Q: What is the target?

A: It is a YCII-related domain-containing protein from Corynebacterium, possibly just one domain of it. The site spans helices rich in acidic side chains, neighbouring loops and a strand.

Q: Here is the target sequence: MTNYFAVHYTYADGDQDIVRLRPAHREFLGSLKDQGKLVASGPYNDGHGSALILLQLGEHDGYHDAVELMDQDPFHQEGVLAGRRIRQWNPVINIFPSNS

And here is the starting design, an 86-residue minibinder: QPLLSEEDFQRIFQALRRRFPRLPRRIIYRAFYRLYYNYRYRGEAIDVDDAFAVLADDPAFDANSPEERALYAELERLRRRYFRLR

Structure prediction before any mutation:
């Protein structure tokens, strides 16, 4: 069974450090995609500088495993996020290619 | 159960940035987050020396600078205030 996690980021829209670090952040997300750990990622379109990242991890991976994984994100490492919230999530109704 | 939420972490982190405006934000963030993470998710009150160890390979970090020593002292104060275990 797959354990899913919703990762909510907040950051200042137009923050020059966010803009500068975005390529490294996207490389990190690409690595998660290559490992099969990323369902989807993208910014919210409401102009408030926020994003959603959906993770899919193994059945033995808990909240702390999601935290440790996302701690590798350059946005986290450089301290440029205004907020981060990670919640385990159950996609009861979805179109995901695996286990849903 | 933790005394500090992730929201509390961010609030205190921003206060540290205001107090140490000349330090790179990642120096403050990584050290303070290390204390917070161990308390919040591992149930451990590590000391500030261990928190600073994560900065050992960062070229912006100079443990002997007045600014980093002042950060050390403030993190000790925060550790005693928020990250106590028995």
């Amino acid at each position: 069974m797959t354990n899913y996690f919703a990762v909510h980021y907040t950051y200042a829209d137009g923050d020059q450090d966010i803009v500068r670090l975005r390529p490294a952040h996207r490389e990190f997300l690409g690595s998660l995609k290559d490992q099969g750990k990323l369902v989807a990622s993208g910014p919210y379109n409401d102009g408030h500088g926020s994003a959603l990242i959906l993770l899919q991890l193994g059945e033995h991976d808990g909240y702390h495993d999601a935290v440790e994984l996302m701690d590798q994100d350059p946005f986290h490492q450089e301290g440029v996020l205004a907020g981060r919230r990670i919640r385990q999530w159950n996609p009861v109704i979805n179109i995901f290619p695996s286990n849903s | 159960q933790p005394l500090l939420s992730e929201e509390d972490f961010q609030r205190i982190f921003q206060a540290l940035r205001r107090r140490f405006p000349r330090l790179p934000r990642r120096i403050i963030y990584r050290a303070f987050y290390r204390l917070y993470y161990n308390y919040r998710y591992r149930g451990e009150a590590i000391d500030v020396d261990d928190a600073f160890a994560v900065l050992a390979d960062d070229p912006a970090f100079d443990a002997n600078s007045p600014e980093e020593r002042a950060l050390y002292a403030e993190l000790e104060r925060l550790r005693r205030r928020y990250f106590r275990l028995r």

How do they meet?

A: All structures and binding outcomes here are computed rather than measured. The binder's first helix sets Glu6 against target Tyr63 and Gln10 against the strand. Its second helix presents Arg25 and Arg26 to acidic residues, followed by a stripe of tyrosines at 29, 33, 37 and 41.

Q: Quick check on phenylalanine 13 to tyrosine: gain, loss, or wash?

A: A predicted wash. Binder Phe13, in the first helix, only grazes Gly79 in a target loop. The added hydroxyl hydrogen-bonds to that glycine's backbone, while binder Tyr41 loses its hydrogen bond to target Tyr63. These changes may offset each other, and the starting design remains the running best.

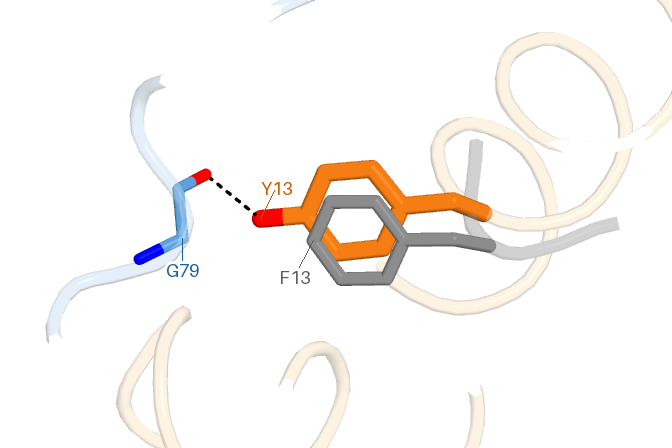
Phenylalanine 13 to tyrosine beside target Gly79, with the old side chain gray, the new one orange and the target blue. Throughout, dashed lines are the polar contacts of just the one model drawn; only those that persist from model to model count as bonds in the text.

Q: Where does the tyrosine 41 to leucine variant land relative to the running best?

A: On par in the predictions, so it is not kept. Binder Tyr41 hydrogen-bonds to target Tyr63 and rests against Tyr63, His64 and Val67. Leucine keeps only the packing with Tyr63 and Val67, which suggests that hydrophobic cover of this helical patch is the position's main job.

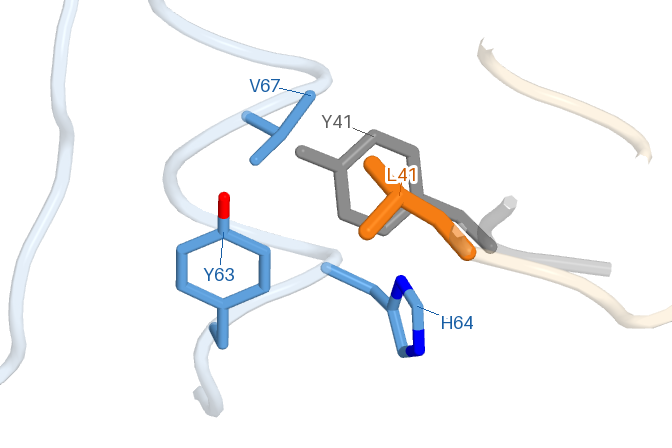
Tyrosine 41 to leucine, with target Tyr63, His64 and Val67.

Q: Tyrosine 33 to phenylalanine plus arginine 42 to glycine: good idea or bad idea for binding?

A: Bad idea; predicted binding drops. Binder Tyr33 hydrogen-bonds to target Asp71 and Arg84 and lies against Asp71 and His76, while binder Arg42 just brushes target Glu68. The variant has no reliably modelled pose. Phenylalanine lacks the bonding hydroxyl and glycine can loosen a helix, so either mutation could be responsible.

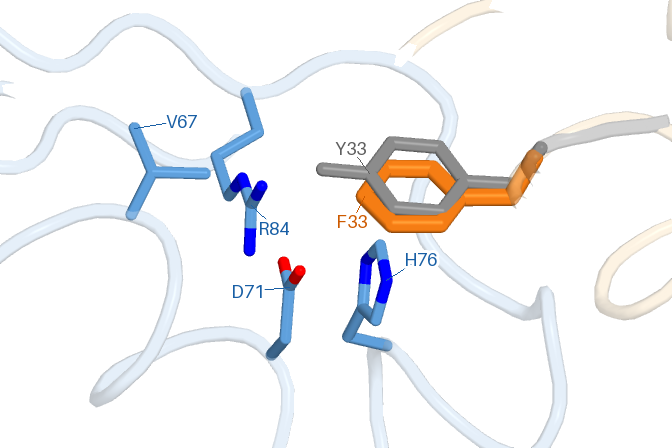
Tyrosine 33 to phenylalanine, overlaid on the earlier pose near target Asp71, His76 and Arg84.

Q: Does tyrosine 29 to alanine with tyrosine 37 to phenylalanine enhance binding?

A: No, it reduces predicted binding. Binder Tyr29 hydrogen-bonds to target His76 and nestles against His76 and Gly79. Binder Tyr37 touches target Val67 and hydrogen-bonds to Glu68. The variant cannot be placed with confidence, and this pair alone does not separate the missing ring at 29 from the missing hydroxyl at 37.

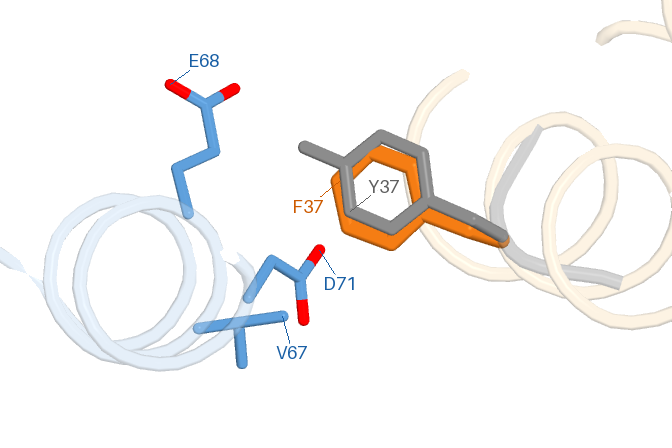
Tyrosine 37 to phenylalanine, overlaid on the earlier pose near target Val67, Glu68 and Asp71.

Q: For glutamate 6 to phenylalanine with tyrosine 33 to phenylalanine, which way does binding move?

A: Downward: computed binding deteriorates. Neither new side chain can make the old hydrogen bonds, from binder Glu6 to target Tyr63 or from binder Tyr33 to target Asp71 and Arg84. No dependable pose emerges. Suspicion falls again on the Tyr33 hydroxyl, though a second mutation again clouds the reading.

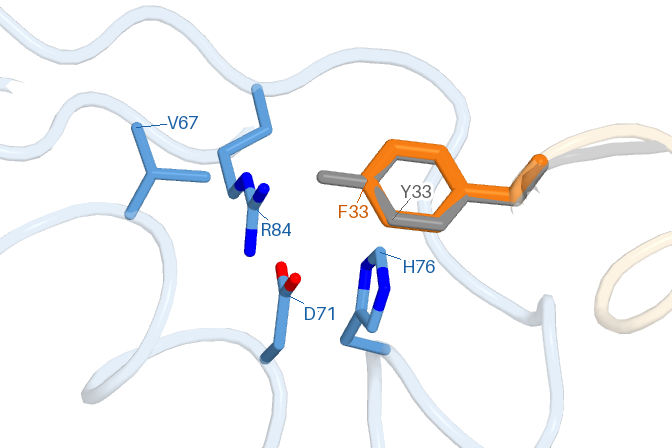
Tyrosine 33 to phenylalanine on the earlier pose, with target Val67, Asp71, His76 and Arg84.

Q: Tyrosine 33 to glutamine alone: gain, loss, or wash?

A: A predicted loss, this time attributable to position 33. Glutamine can form hydrogen bonds, but it is shorter, more flexible and has no ring. It probably cannot bridge target Asp71 and Arg84 while covering His76 as tyrosine does, although its own contacts are uncertain.

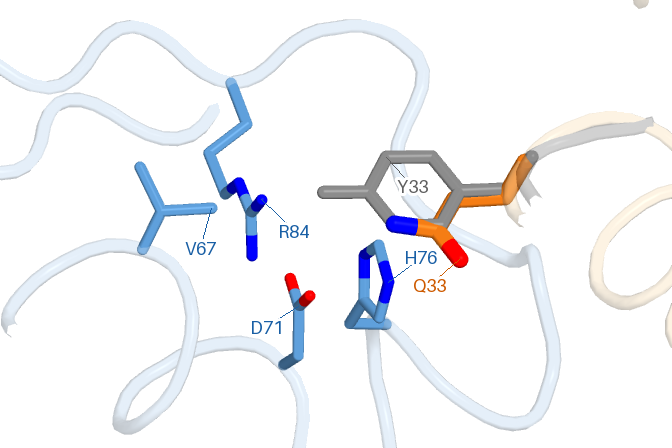
Tyrosine 33 to glutamine, overlaid on the earlier pose near target Asp71, His76 and Arg84.

Q: Where does tyrosine 33 to tryptophan with proline 66 to alanine land against the running best?

A: Below it in predicted binding, and without a trustworthy pose. Binder Pro66, in the fourth helix, has no consistent target contact, so position 33 is the likelier cause, though an effect on the fold is possible. Tryptophan is aromatic but bulkier, and offers no hydroxyl to target Asp71 and Arg84.

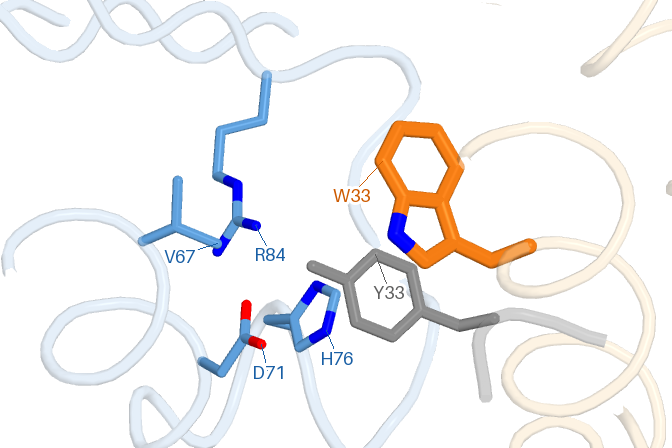
Tyrosine 33 to tryptophan, with target Val67, Asp71, His76 and Arg84.

Q: Tyrosine 29 to serine: good idea or bad idea?

A: Bad idea; modelled binding falls. Serine keeps a hydroxyl but holds it close to the binder's backbone. Its placement is unresolved, but it is probably too short to replace either the hydrogen bond to target His76 or the ring's packing against His76 and Gly79.

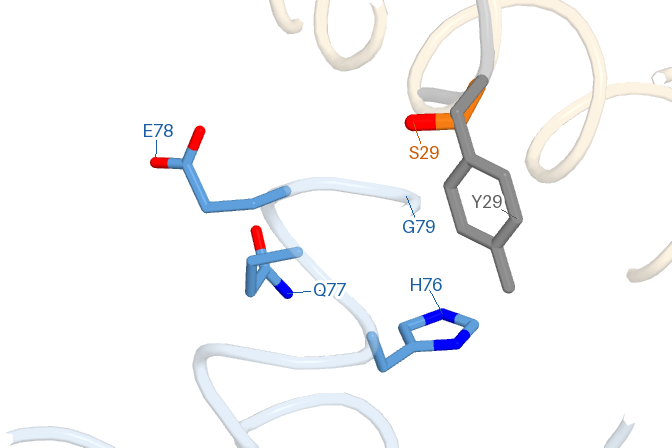
Tyrosine 29 to serine, overlaid on the earlier pose beside target His76 through Gly79.

Q: Does glutamate 6 to methionine with arginine 26 to proline enhance binding?

A: No, binding is predicted to weaken, and no clear pose is found. Methionine is a poor substitute for the hydrogen bond to target Tyr63. Binder Arg26 lies against target Glu78 and forms a salt bridge with it, whereas proline is uncharged and can strain a helix. Either mutation may contribute.

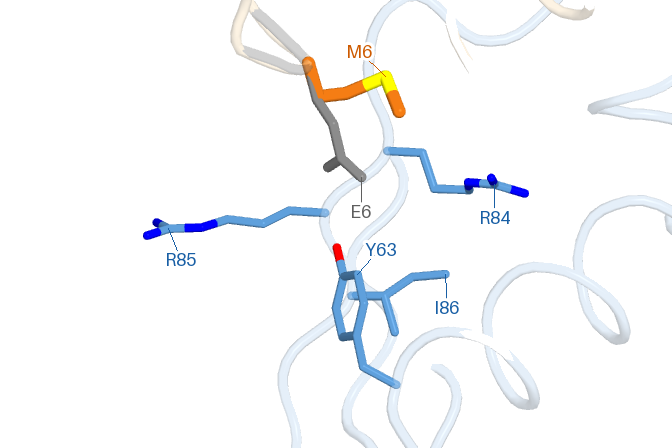
Glutamate 6 to methionine, overlaid on the earlier pose near target Tyr63, Arg84, Arg85 and Ile86.

Q: For arginine 26 to valine, what is the direction of any change?

A: Downward in predicted binding, so the starting design is still the running best. Valine is short and neutral and cannot pair with target Glu78 as arginine does. The lost salt bridge is a plausible cause, although the new arrangement is too uncertain to read.

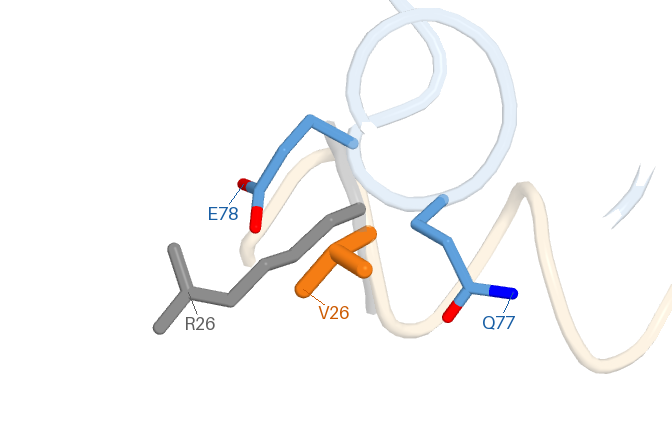
Arginine 26 to valine, with target Gln77 and Glu78.

Q: Quick check on glutamine 10 to tyrosine: gain, loss, or wash?

A: A large predicted gain, and this variant becomes the running best. Binder Gln10 rests on target Ala82 and Gly83, and tyrosine extends that coverage to Leu81 and Arg84. Alanine and glycine leave a strand's backbone exposed, which likely suits a broad, flat ring. Elsewhere, binder Glu6 gains a hydrogen bond to the backbone of target Ile86, while binder Tyr37 loses its packing with target Val67.

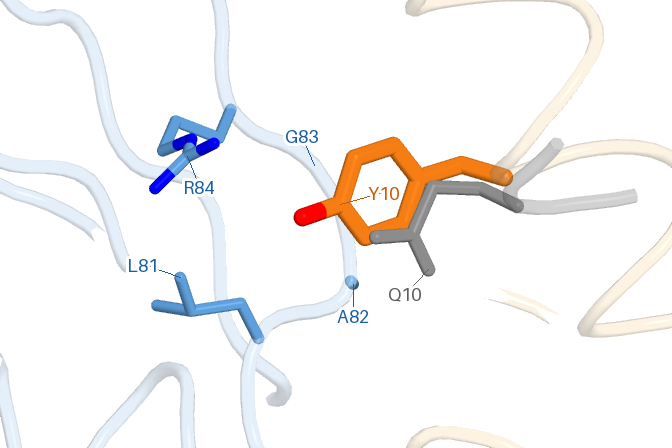
Glutamine 10 to tyrosine, with target Leu81, Ala82, Gly83 and Arg84.

Q: Where does tyrosine 29 to alanine land relative to this new running best?

A: Far below it, by prediction. Alanine removes both the hydrogen bond to target His76 and the ring that covers His76 and Gly79, and no convincing pose remains even with binder Tyr10 present. Together with the serine result, this suggests that position 29 needs a large side chain's reach.

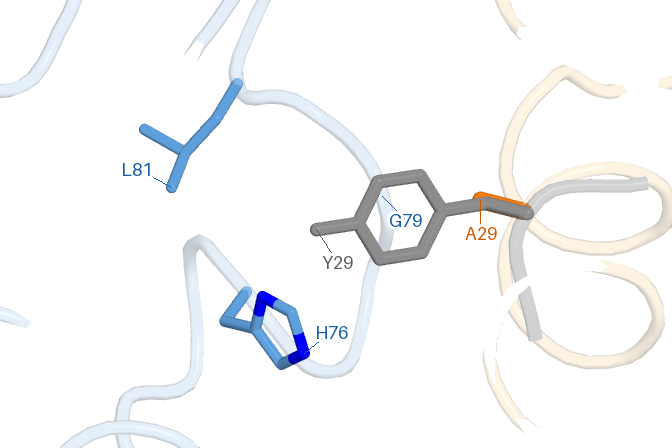
Tyrosine 29 to alanine, with target His76, Gly79 and Leu81.

Q: Tyrosine 37 to phenylalanine by itself: good idea or bad idea?

A: Neither, really. Predicted binding holds steady, and the mutation is not kept. The hydrogen bond to target Glu68 goes, but the ring still touches Glu68 and now meets Val67. Binder Arg42 gains a salt bridge to Glu68, and binder Glu6 settles against target Arg85. The hydroxyl seems dispensable, perhaps because these contacts compensate.

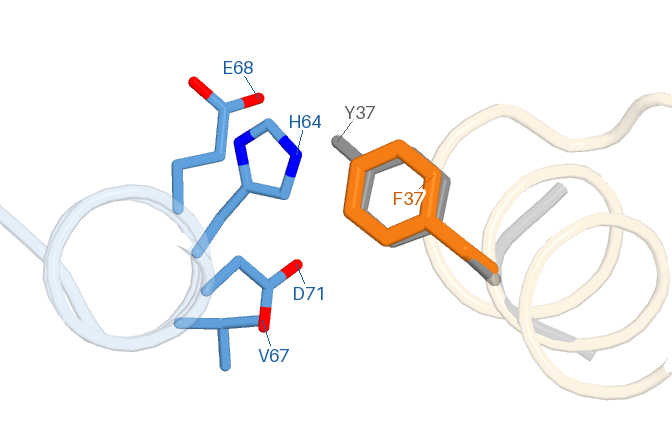
Tyrosine 37 to phenylalanine, with target His64, Val67, Glu68 and Asp71.

Q: Does tyrosine 10 to valine with arginine 25 to lysine enhance binding?

A: No, it sharply reduces predicted binding and leaves the pose undetermined. Valine lacks the ring that covers target Leu81 through Arg84. Binder Arg25 forms salt bridges with target Asp15 and Asp17 and leans on Val80. Lysine keeps the charge but may span those acids less well than arginine's forked tip. The two effects cannot be separated here.

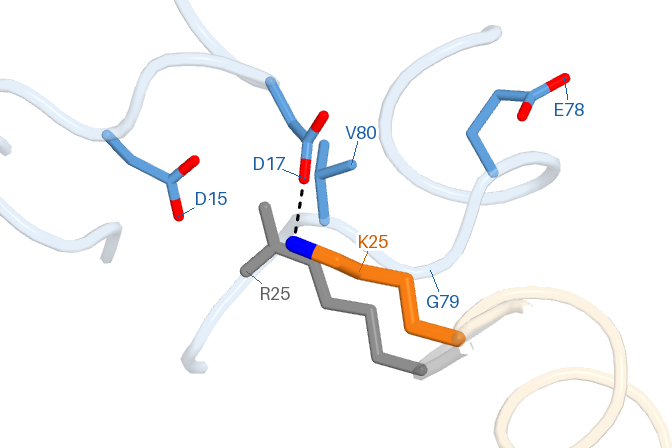
Arginine 25 to lysine, with target Asp15, Asp17 and Val80.

Q: For tyrosine 37 to lysine with arginine 42 to tyrosine, which way does binding move?

A: Upward: predicted binding improves, and both mutations join Tyr10 in the running best. Where binder Tyr37 touches and hydrogen-bonds to target Glu68, lysine forms salt bridges with Glu68 and Asp71. Binder Arg42 has no stable contact, whereas Tyr42 hydrogen-bonds to Glu68. Binder Glu6 also gains packing with target Arg85, and the backbone of binder Tyr41 bonds to target His64. A positive charge plausibly suits this acidic helix face, but neither mutation can be credited alone.

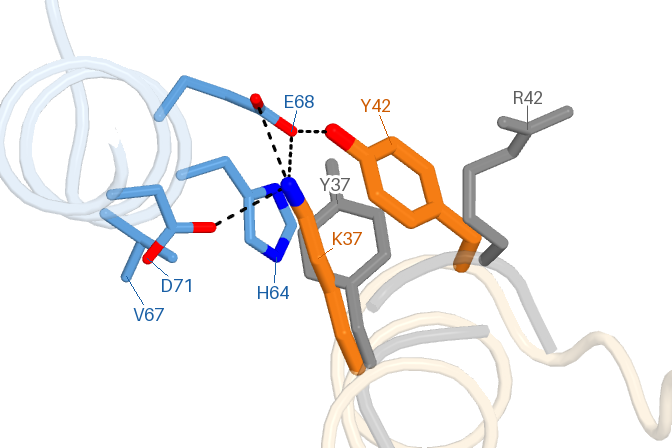
Tyrosine 37 to lysine and arginine 42 to tyrosine, with target His64, Val67, Glu68 and Asp71.

Q: Tyrosine 10 to alanine: gain, loss, or wash?

A: A predicted loss, so Tyr10 stays. Its ring lies across target Leu81 through Arg84, while alanine scarcely reaches Ala82 and Gly83. This supports the idea that broad coverage of the strand is what matters here.

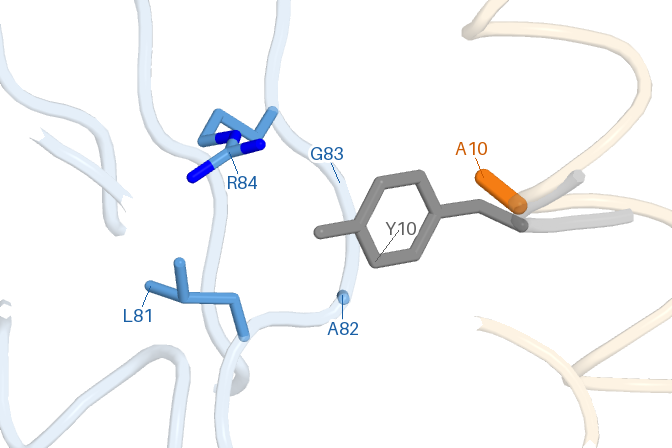
Tyrosine 10 to alanine, with target Leu81, Ala82, Gly83 and Arg84.

Q: Where does arginine 26 to proline alone land relative to the running best?

A: Below it in the predictions, so it is dropped. Proline still touches target Glu78 but loses the salt bridge, and new packing between binder Arg25 and target Gly79 apparently does not make up for it. As with valine, the missing charge is a likely reason, and helix strain may add to it.

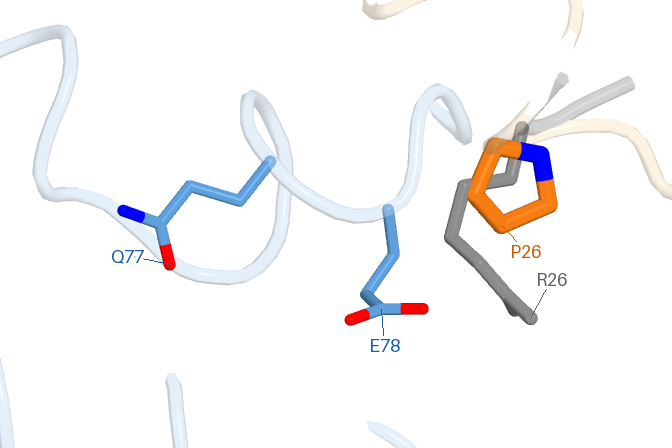
Arginine 26 to proline, with target Gln77 and Glu78.

Q: Which design is best overall?

A: The one carrying glutamine 10 to tyrosine, tyrosine 37 to lysine and arginine 42 to tyrosine. It is predicted to bind far better than the start, with a confidently modelled interface.

Its sequence is: QPLLSEEDFYRIFQALRRRFPRLPRRIIYRAFYRLYKNYRYYGEAIDVDDAFAVLADDPAFDANSPEERALYAELERLRRRYFRLR

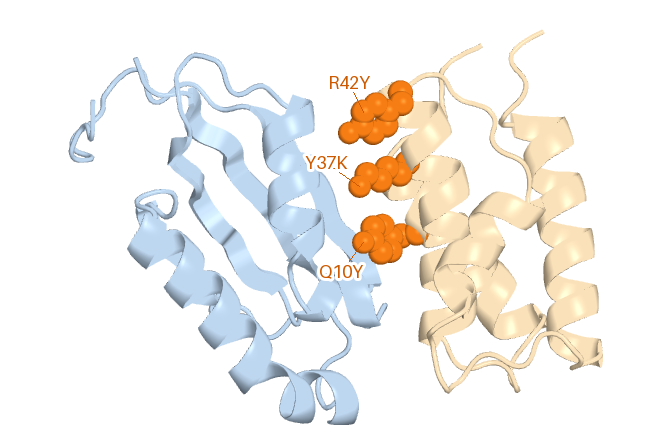
The whole final complex, with the target pale blue, the binder pale orange and the side chains that differ from the start as orange spheres.

Q: What does this target want from a binder?

A: The predictions favor tyrosines at binder positions 10, 29 and 33. The first covers the target strand around Ala82 and Gly83, the second engages His76 and Gly79, and the third bridges Asp71 and Arg84. They also favor positive charges facing the target's acids: binder Arg26 at Glu78 and, on evidence from paired mutations only, Arg25 at Asp15 and Asp17, and Lys37 at Glu68 and Asp71 with binder Tyr42 alongside.

There is some modelled latitude in the binder, since position 13 accepts tyrosine, 41 accepts leucine, and phenylalanine matches tyrosine at 37. Binder Glu6 bonds to target Tyr63 and Ile86, though its own contribution is never isolated. The predictions argue against small side chains at 10 or 29, valine or proline in place of Arg26, and replacements for Tyr33 that give up its ring or its hydroxyl.